# Varying an antibody Fv against a tail assembly chaperone

The target is a tail assembly chaperone from Ancylobacter.

Target sequence: MPIMDQLHTAQAATIPMVRVRHGSVVFDIDSLDEALAFATAHPHPGGAYEEMLRLLRGATDPEDVAEAGHAFQWWAEATNLVAGPVRC

Starting Fv, numbered sequentially along each chain: VH: QVQLVQSGAEVKKPGASVKVSCKAFGYTFAISTLHWVRQAPGQGLEWVGWIFPGIGKPNYAQKFQGRVTMTRDTSISTAYMELSRLRSDDTAVYYCARRKSGGRSDSIWGQGTMVTVSS VL: DIQMTQSPSSVSASVGDRVTIACRASESVSNRLNWYQQRPGKAPQLLIYAASTLQSGVPSRFSGSGSGTDFTLTINSLQPEDFATYYCQQGRTSRRTFGGGTKLEIK

Backbone model:
């Protein structure tokens, strides 16, 4: 496992966690790598999907990372993929 | 087609507050970071802060901490910057802007809003 | 914050001249350096990003070079519309900082 020196790739960077579902399975997404993997495996048009993918792929600085994470959350909410903590 | 349109000029007295609006057209407002930058007459550009409109989370330059509030209304694609306890040296043109980033093709600036603070 | 120092603060030149503007960062910004042009009474417009890449629609007489801490904007064969103020801006950190500007005036 590589040692983080003080910088790491933007795609590995941590984002605020988003809990998403596919079928009956729930995923906790907290990095851009995970967000991109989930979004490419489960394409849902709408919620600015193509714009969100470009932001995930293009992120290079800390603000890009935060923007891309926010875009992923927005897409997941807009396409009804968010799995809330309350499922009563 | 993509543009940012700001509210009109304001004249304020010292100690008052001002709220500048910035309406977005032609792109997904909620997922694009929006910056605020000001320019005093005859002076250079000064960064004030930025906001993530979808969640409403702002980040402010240290100089403005405690005096600036950045908000938005995503239902009308509009961002707001409010500056309180105005002083004469807050007289400036205030711009909103969407920056060029790794995932975007260009930088878009509003037309600017002149705020004049005078007694 | 990363401090950006532009030089010169102003320059007088004639139409057709070649002008070079320098920008120095207090610490490395890699290639995360933008150049903006601001005409009087107008909002700034992005001219160059990533140190050397021209924004769409920008004439080829503009060029940028440099990386790390030292950057240069060059304008070949000045045109009347090029008389404006030019700003560099670092885009490496979230707390964006601008250079002090270089005013380009008609001689």
């Amino acid at each position: 496992m590589p040692i983080m020196d003080q910088l790491h790739t933007a795609q590995a960077a941590t984002i605020p966690m988003v809990r998403v579902r596919h079928g009956s399975v729930v995923f906790d997404i907290d990095s851009l790598d995970e967000a991109l993997a989930f979004a490419t495996a489960h394409p849902h048009p709408g919620g600015a999907y193509e714009e969100m993918l470009r932001l995930l792929r293009g992120a290079t600085d800390p603000e890009d990372v935060a923007e891309a994470g926010h875009a992923f959350q927005w897409w997941a909410e807009a396409t009804n993929l968010v799995a809330g903590p309350v499922r009563c | 087609q993509v543009q940012l349109v700001q509210s009109g000029a304001e004249v304020k007295k010292p100690g008052a507050s001002v709220k500048v609006s910035c309406k977005a057209f032609g792109y997904t407002f909620a997922i694009s970071t929006l910056h605020w930058v000001r320019q005093a007459p005859g002076q250079g550009l000064e960064w004030v802060g930025w906001i993530f409109p979808g969640i409403g989370k702002p980040n402010y330059a240290q100089k403005f901490q405690g005096r600036v509030t950045m908000t938005r209304d995503t239902s009308i694609s509009t961002a707001y910057m409010e500056l309180s306890r105005l002083r004469s040296d807050d007289t400036a043109v205030y711009y909103c802007a969407r920056r060029k980033s790794g995932g975007r093709s260009d930088s878009i600036w509003g037309q600017g809003t002149m705020v004049t603070v005078s007694s | 914050d990363i401090q950006m120092t532009q030089s010169p603060s102003s320059v007088s030149a004639s139409v057709g001249d070649r002008v070079t503007i320098a920008c120095r960062a207090s610490e490395s910004v890699s290639n995360r350096l933008n150049w903006y042009q601001q005409r009087p009474g107008k909002a700034p417009q992005l001219l160059i990003y990533a140190a050397s890449t021209l924004q769409s629609g920008v004439p080829s007489r503009f060029s940028g070079s440099g990386s790390g801490t030292d950057f240069t904007l060059t304008i070949n064969s000045l045109q009347p519309e090029d008389f404006a103020t030019y700003y560099c801006q670092q885009g490496r950190t979230s707390r964006r900082t601008f250079g002090g500007g270089t005013k380009l005036e008609i001689k």

All structures and outcomes here are computed predictions, untested by experiment.

## Trial 1

Heavy T33E/G102R ranks far worse than the starting design. Heavy T33 originally makes a backbone hydrogen bond to target E67, while heavy G102 grazes target G58 and D64. The model cannot place the variant reliably, so contacts cannot show which mutation is responsible.

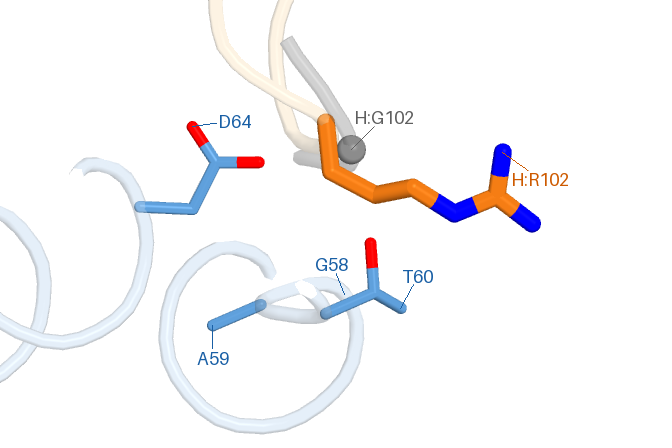
Heavy G102R near target G58, T60 and D64, with the old residue gray, the new one orange and the target blue. In every panel, a dashed line is a polar contact in that particular model; the text counts only contacts that most of the models share.

## Trial 2

Heavy A30G/T33R is far less likely to bind, by the model. Glycine removes the methyl group resting against target W74, and arginine puts a long, charged side chain near target E67. Although that charge might seem complementary, no dependable pose emerges.

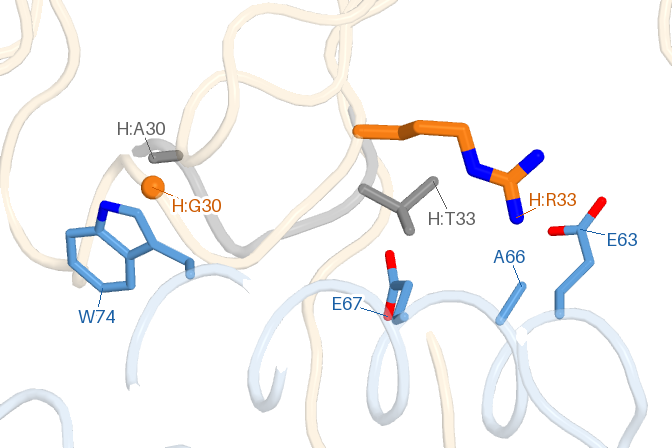
Heavy A30G/T33R with target E63, A66, E67 and W74.

## Trial 3

Light S94T leaves the ranking essentially unchanged. Neither side chain at this CDR-L3 position keeps a steady hold on the target. Heavy T33 gains a hydrogen bond to target E63, but the starting design stays.

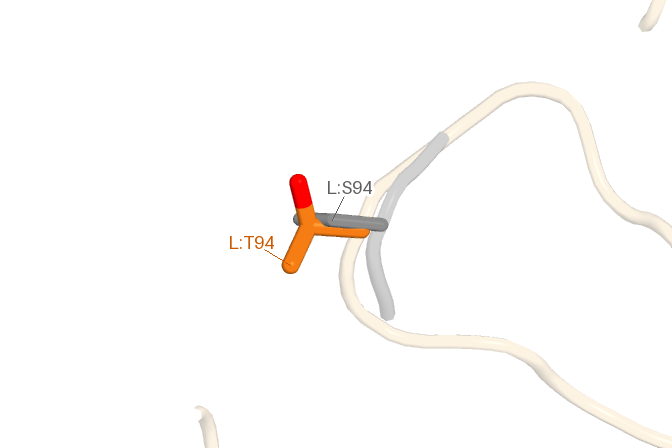
Light S94T, with the old binder overlaid on the new pose and no target residue close enough to draw.

## Trial 4

Light R92Q comes out ahead in the prediction and is carried forward. Both residues only brush target P62, although light R32 now settles against that proline. Removing a positive charge from CDR-L3 may help this CDR-L1 arginine find its place.

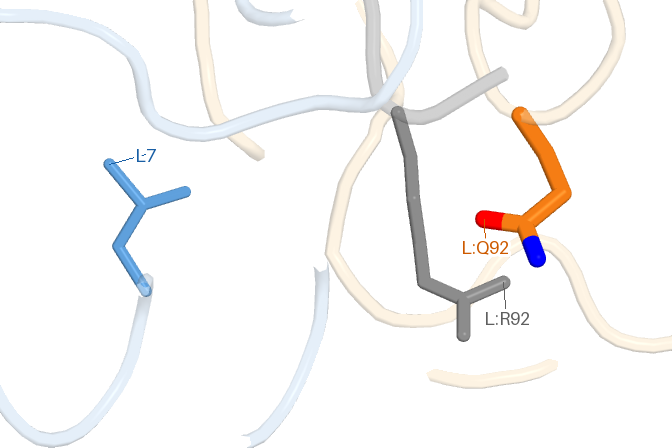
Light R92Q with target L7.

## Trial 5

With heavy I31H/R104V, predicted affinity is far lower than for the best design so far. Heavy I31 lies against target E51, L55, A71 and W74, a largely hydrophobic patch that may disfavor polar histidine. Valine cannot reproduce the salt bridges from heavy R104 to target E51 and E67. Either change could matter, and the new pose is too uncertain to interpret.

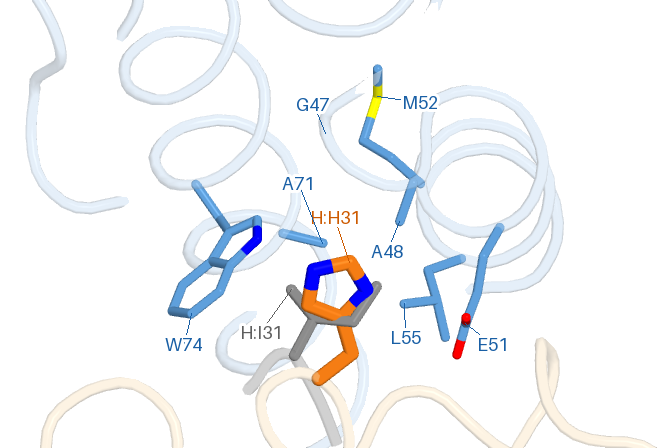
Heavy I31H among target E51, L55, A71 and W74.

## Trial 6

Heavy S32G/T33E ranks about level and is not kept. In CDR-H1, glycine skims target E67 as serine did. Glutamate retains the backbone bond to E67 and adds packing there, but approaches the like-charged target E63, which loses its hydrogen bond to heavy H35. New packing elsewhere, on target M52, A71 and W74, may offset the costs.

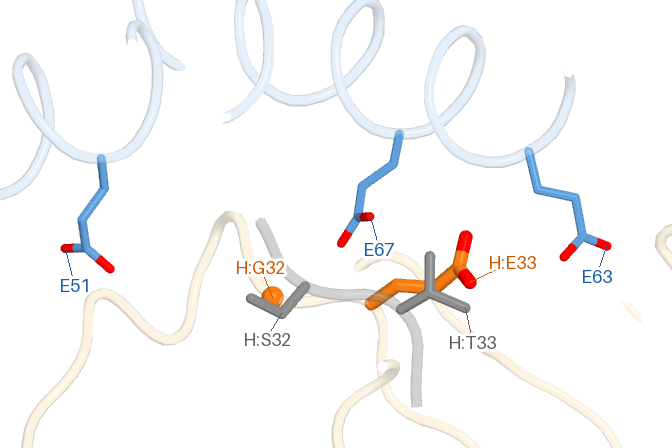
Heavy S32G/T33E with target E51, E63 and E67.

## Trial 7

Heavy R104P with light R32Y falls far behind in the prediction. Proline in CDR-H3 gives up the salt bridges to target E51 and E67, and the pose shifts. Light Y32 still meets target D61 and P62 but lacks arginine's hydrogen bond to the T60 backbone. Proline may distort its loop, though neither mutation is tested alone.

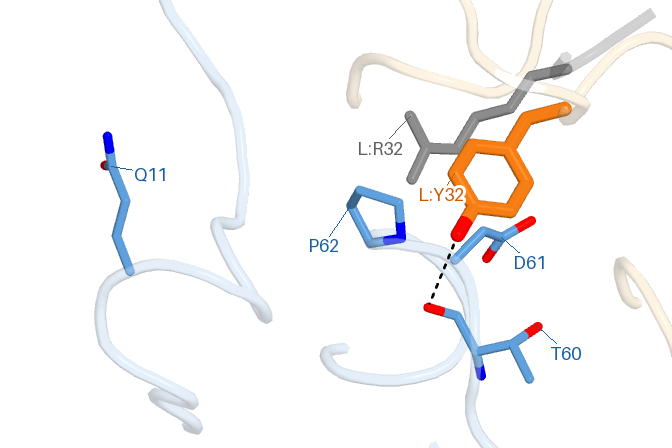
Light R32Y with target Q11, T60, D61 and P62.

## Trial 8

With heavy I31W/F52Y, the modelled interface deteriorates. Tryptophan extends isoleucine's contacts to target A48 and M52. In CDR-H2, tyrosine hydrogen-bonds to target H70 but leaves A66 and E67, and heavy R104 loses its salt bridge to target E67. The added bulk may unsettle neighboring interactions.

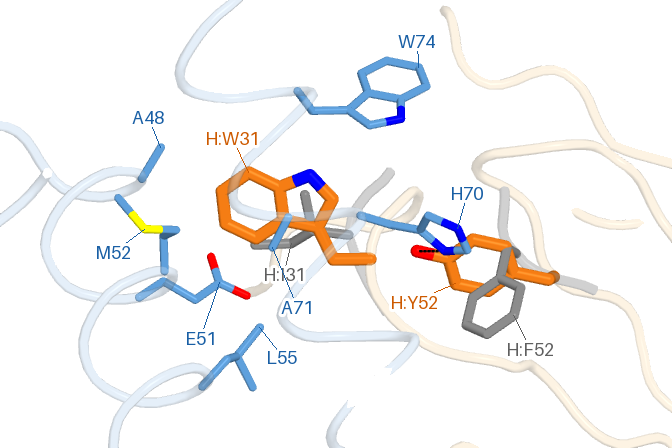
Heavy I31W/F52Y with target A48, M52, L55, H70 and W74.

## Trial 9

Heavy T33Q/S101G ranks worse. Glutamine keeps the backbone bond and lies against target E63 and E67, while glycine, like serine, hardly reaches the target. Heavy R99 trades its salt bridge with target D61 for one with E67, and heavy R104 leaves target L55. This rearrangement of CDR-H3 may outweigh the added packing.

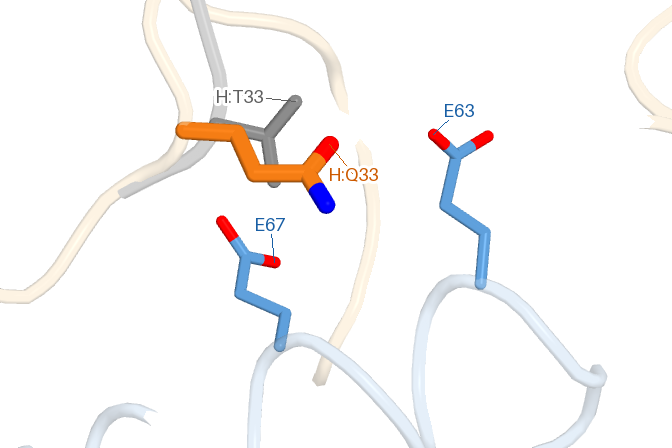
Heavy T33Q beside target E63 and E67.

## Trial 10

Light R32L/R96Y makes little difference to predicted affinity and is set aside. Leucine keeps contact with target D61 but loses P62 and the bond to the T60 backbone. Tyrosine replaces the salt bridge to target E63 with a hydrogen bond. Neither positive charge appears essential.

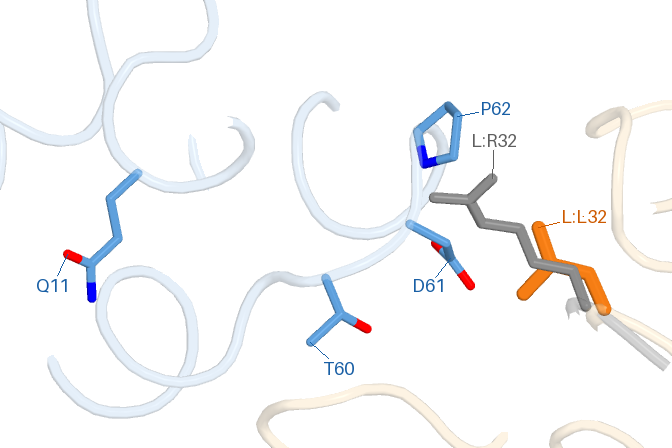
Light R32L near target T60, D61 and P62.

## Trial 11

Heavy S32Y with light R32Y is more likely to bind, by the model, and both mutations are kept. Whereas serine only grazed target E67, heavy Y32 hydrogen-bonds to target E51 and rests against L55. Tyrosine's hydroxyl and ring suit this pairing of acid and hydrophobe. Light Y32 reproduces arginine's contacts, so the heavy mutation is the likelier contributor, though it is not isolated.

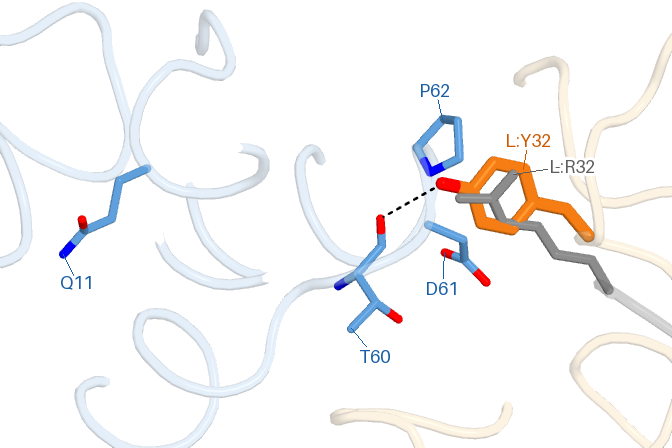
Light R32Y with target Q11, T60, D61 and P62.

## Trial 12

Heavy Y32S with light S94T comes out behind in the prediction. Serine surrenders the bond to target E51 and the packing against L55, even as heavy R104 picks up contacts with both. Light T94 makes no lasting contact and was neutral in trial 3, which points to the missing tyrosine as the cause.

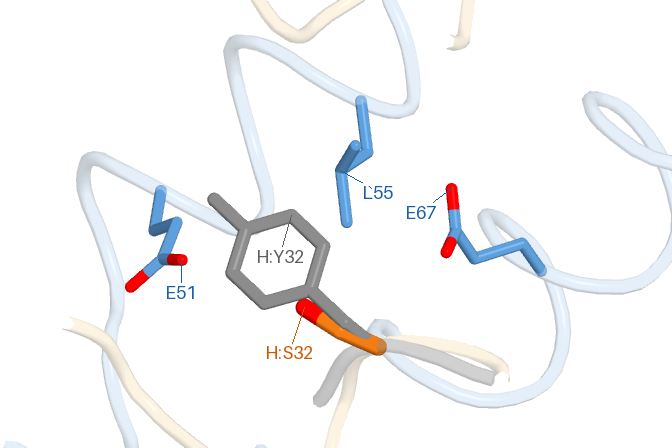
Heavy Y32S with target E51, L55 and E67.

## Trial 13

Heavy P58T with light S94T improves the modelled interface and becomes the best design so far. Heavy position 58 has no stable target contact before or after, but adjacent heavy K57 now reaches target H70, and light T94 meets target E63. Replacing proline may let CDR-H2 adjust. Since light S94T did not help earlier, the gain may come from heavy P58T or the combination.

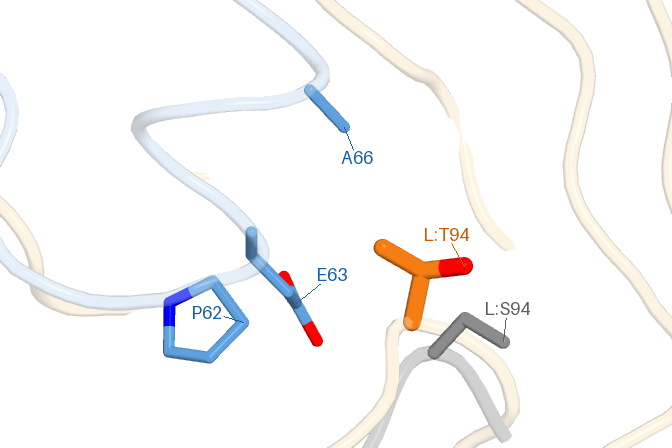
Light S94T near target P62, E63 and A66.

## Trial 14

Heavy I31L with light Y32R lowers predicted affinity. Leucine keeps isoleucine's contacts and adds target A48 and W74, while arginine meets target D61 and P62 just as tyrosine did. The contacts do not explain the decline.

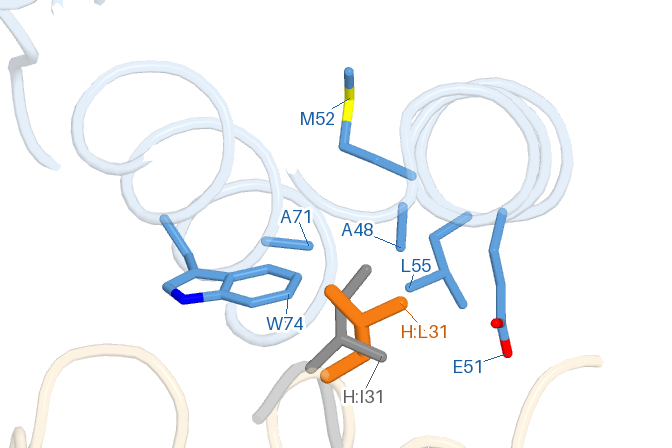
Heavy I31L among target A48, E51, L55, A71 and W74.

## Trial 15

Heavy T33E with light Q92Y ranks far worse. Glutamate retains the backbone bond but brings its negative charge close to target E67, and heavy R99 loses its salt bridge to target D61. Light position 92 remains peripheral. Repulsion is plausible, but heavy T33E was tolerated in trial 6, so any penalty seems to depend on the surrounding sequence.

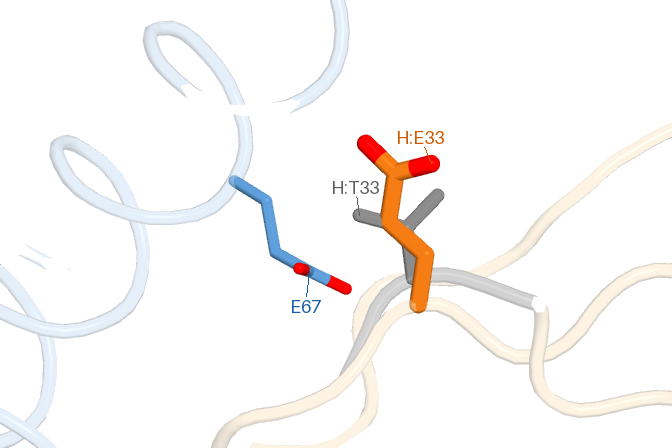
Heavy T33E beside target E67.

## Trial 16

With heavy Y32H/G54E, the modelled interface deteriorates sharply. Histidine preserves tyrosine's contacts with target E51 and L55. Where glycine only skimmed target W74, glutamate presses against it and hydrogen-bonds to H70, but sits near acidic E77. The pose shifts, and heavy W50, F52 and I55 all lose some packing. Repulsion or the loss of glycine's flexibility may displace CDR-H2.

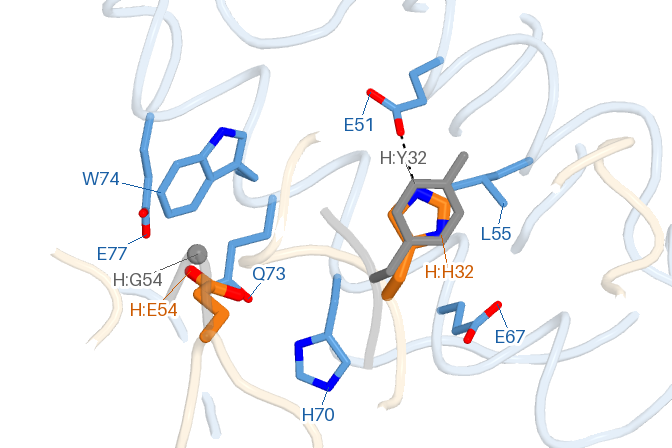
Heavy Y32H/G54E with target E51, L55, H70, W74 and E77.

## What the target wants from a binder

The best design overall comes from trial 13. It carries heavy S32Y/P58T and light R32Y/R92Q/S94T, ranks far better than the start, and has a confidently predicted interface.

Final sequence: VH: QVQLVQSGAEVKKPGASVKVSCKAFGYTFAIYTLHWVRQAPGQGLEWVGWIFPGIGKTNYAQKFQGRVTMTRDTSISTAYMELSRLRSDDTAVYYCARRKSGGRSDSIWGQGTMVTVSS VL: DIQMTQSPSSVSASVGDRVTIACRASESVSNYLNWYQQRPGKAPQLLIYAASTLQSGVPSRFSGSGSGTDFTLTINSLQPEDFATYYCQQGQTTRRTFGGGTKLEIK

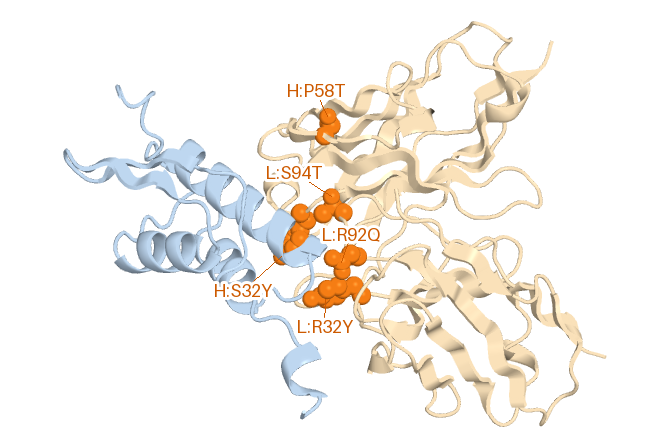
The final complex, with the target pale blue, the binder pale orange and side chains that differ from the start as orange spheres.

The predictions favor hydrophobic and aromatic side chains along the target's helices. Heavy A30 and I31 cover target W74, L55 and A71, while heavy W50, F52 and I55 gather around target H70. Heavy T28 and Y32 supply hydrogen bonds to target E51, with the tyrosine also lying against L55.

At the acidic patch of target D61, E63 and D64, the favored design offers salt bridges from heavy R99 and light R96, although a tyrosine hydrogen bond appears able to substitute for the latter. Light Y32 and T94 add packing nearby. Heavy R104 ends up against target T60, and both variants replacing it rank far worse, each with a second mutation.

The predictions discourage replacing heavy I31, lengthening heavy T33, and placing glutamate near the target's acids, although heavy T33E is tolerated once. These cautions rest on paired mutations, so they are less certain for any single position.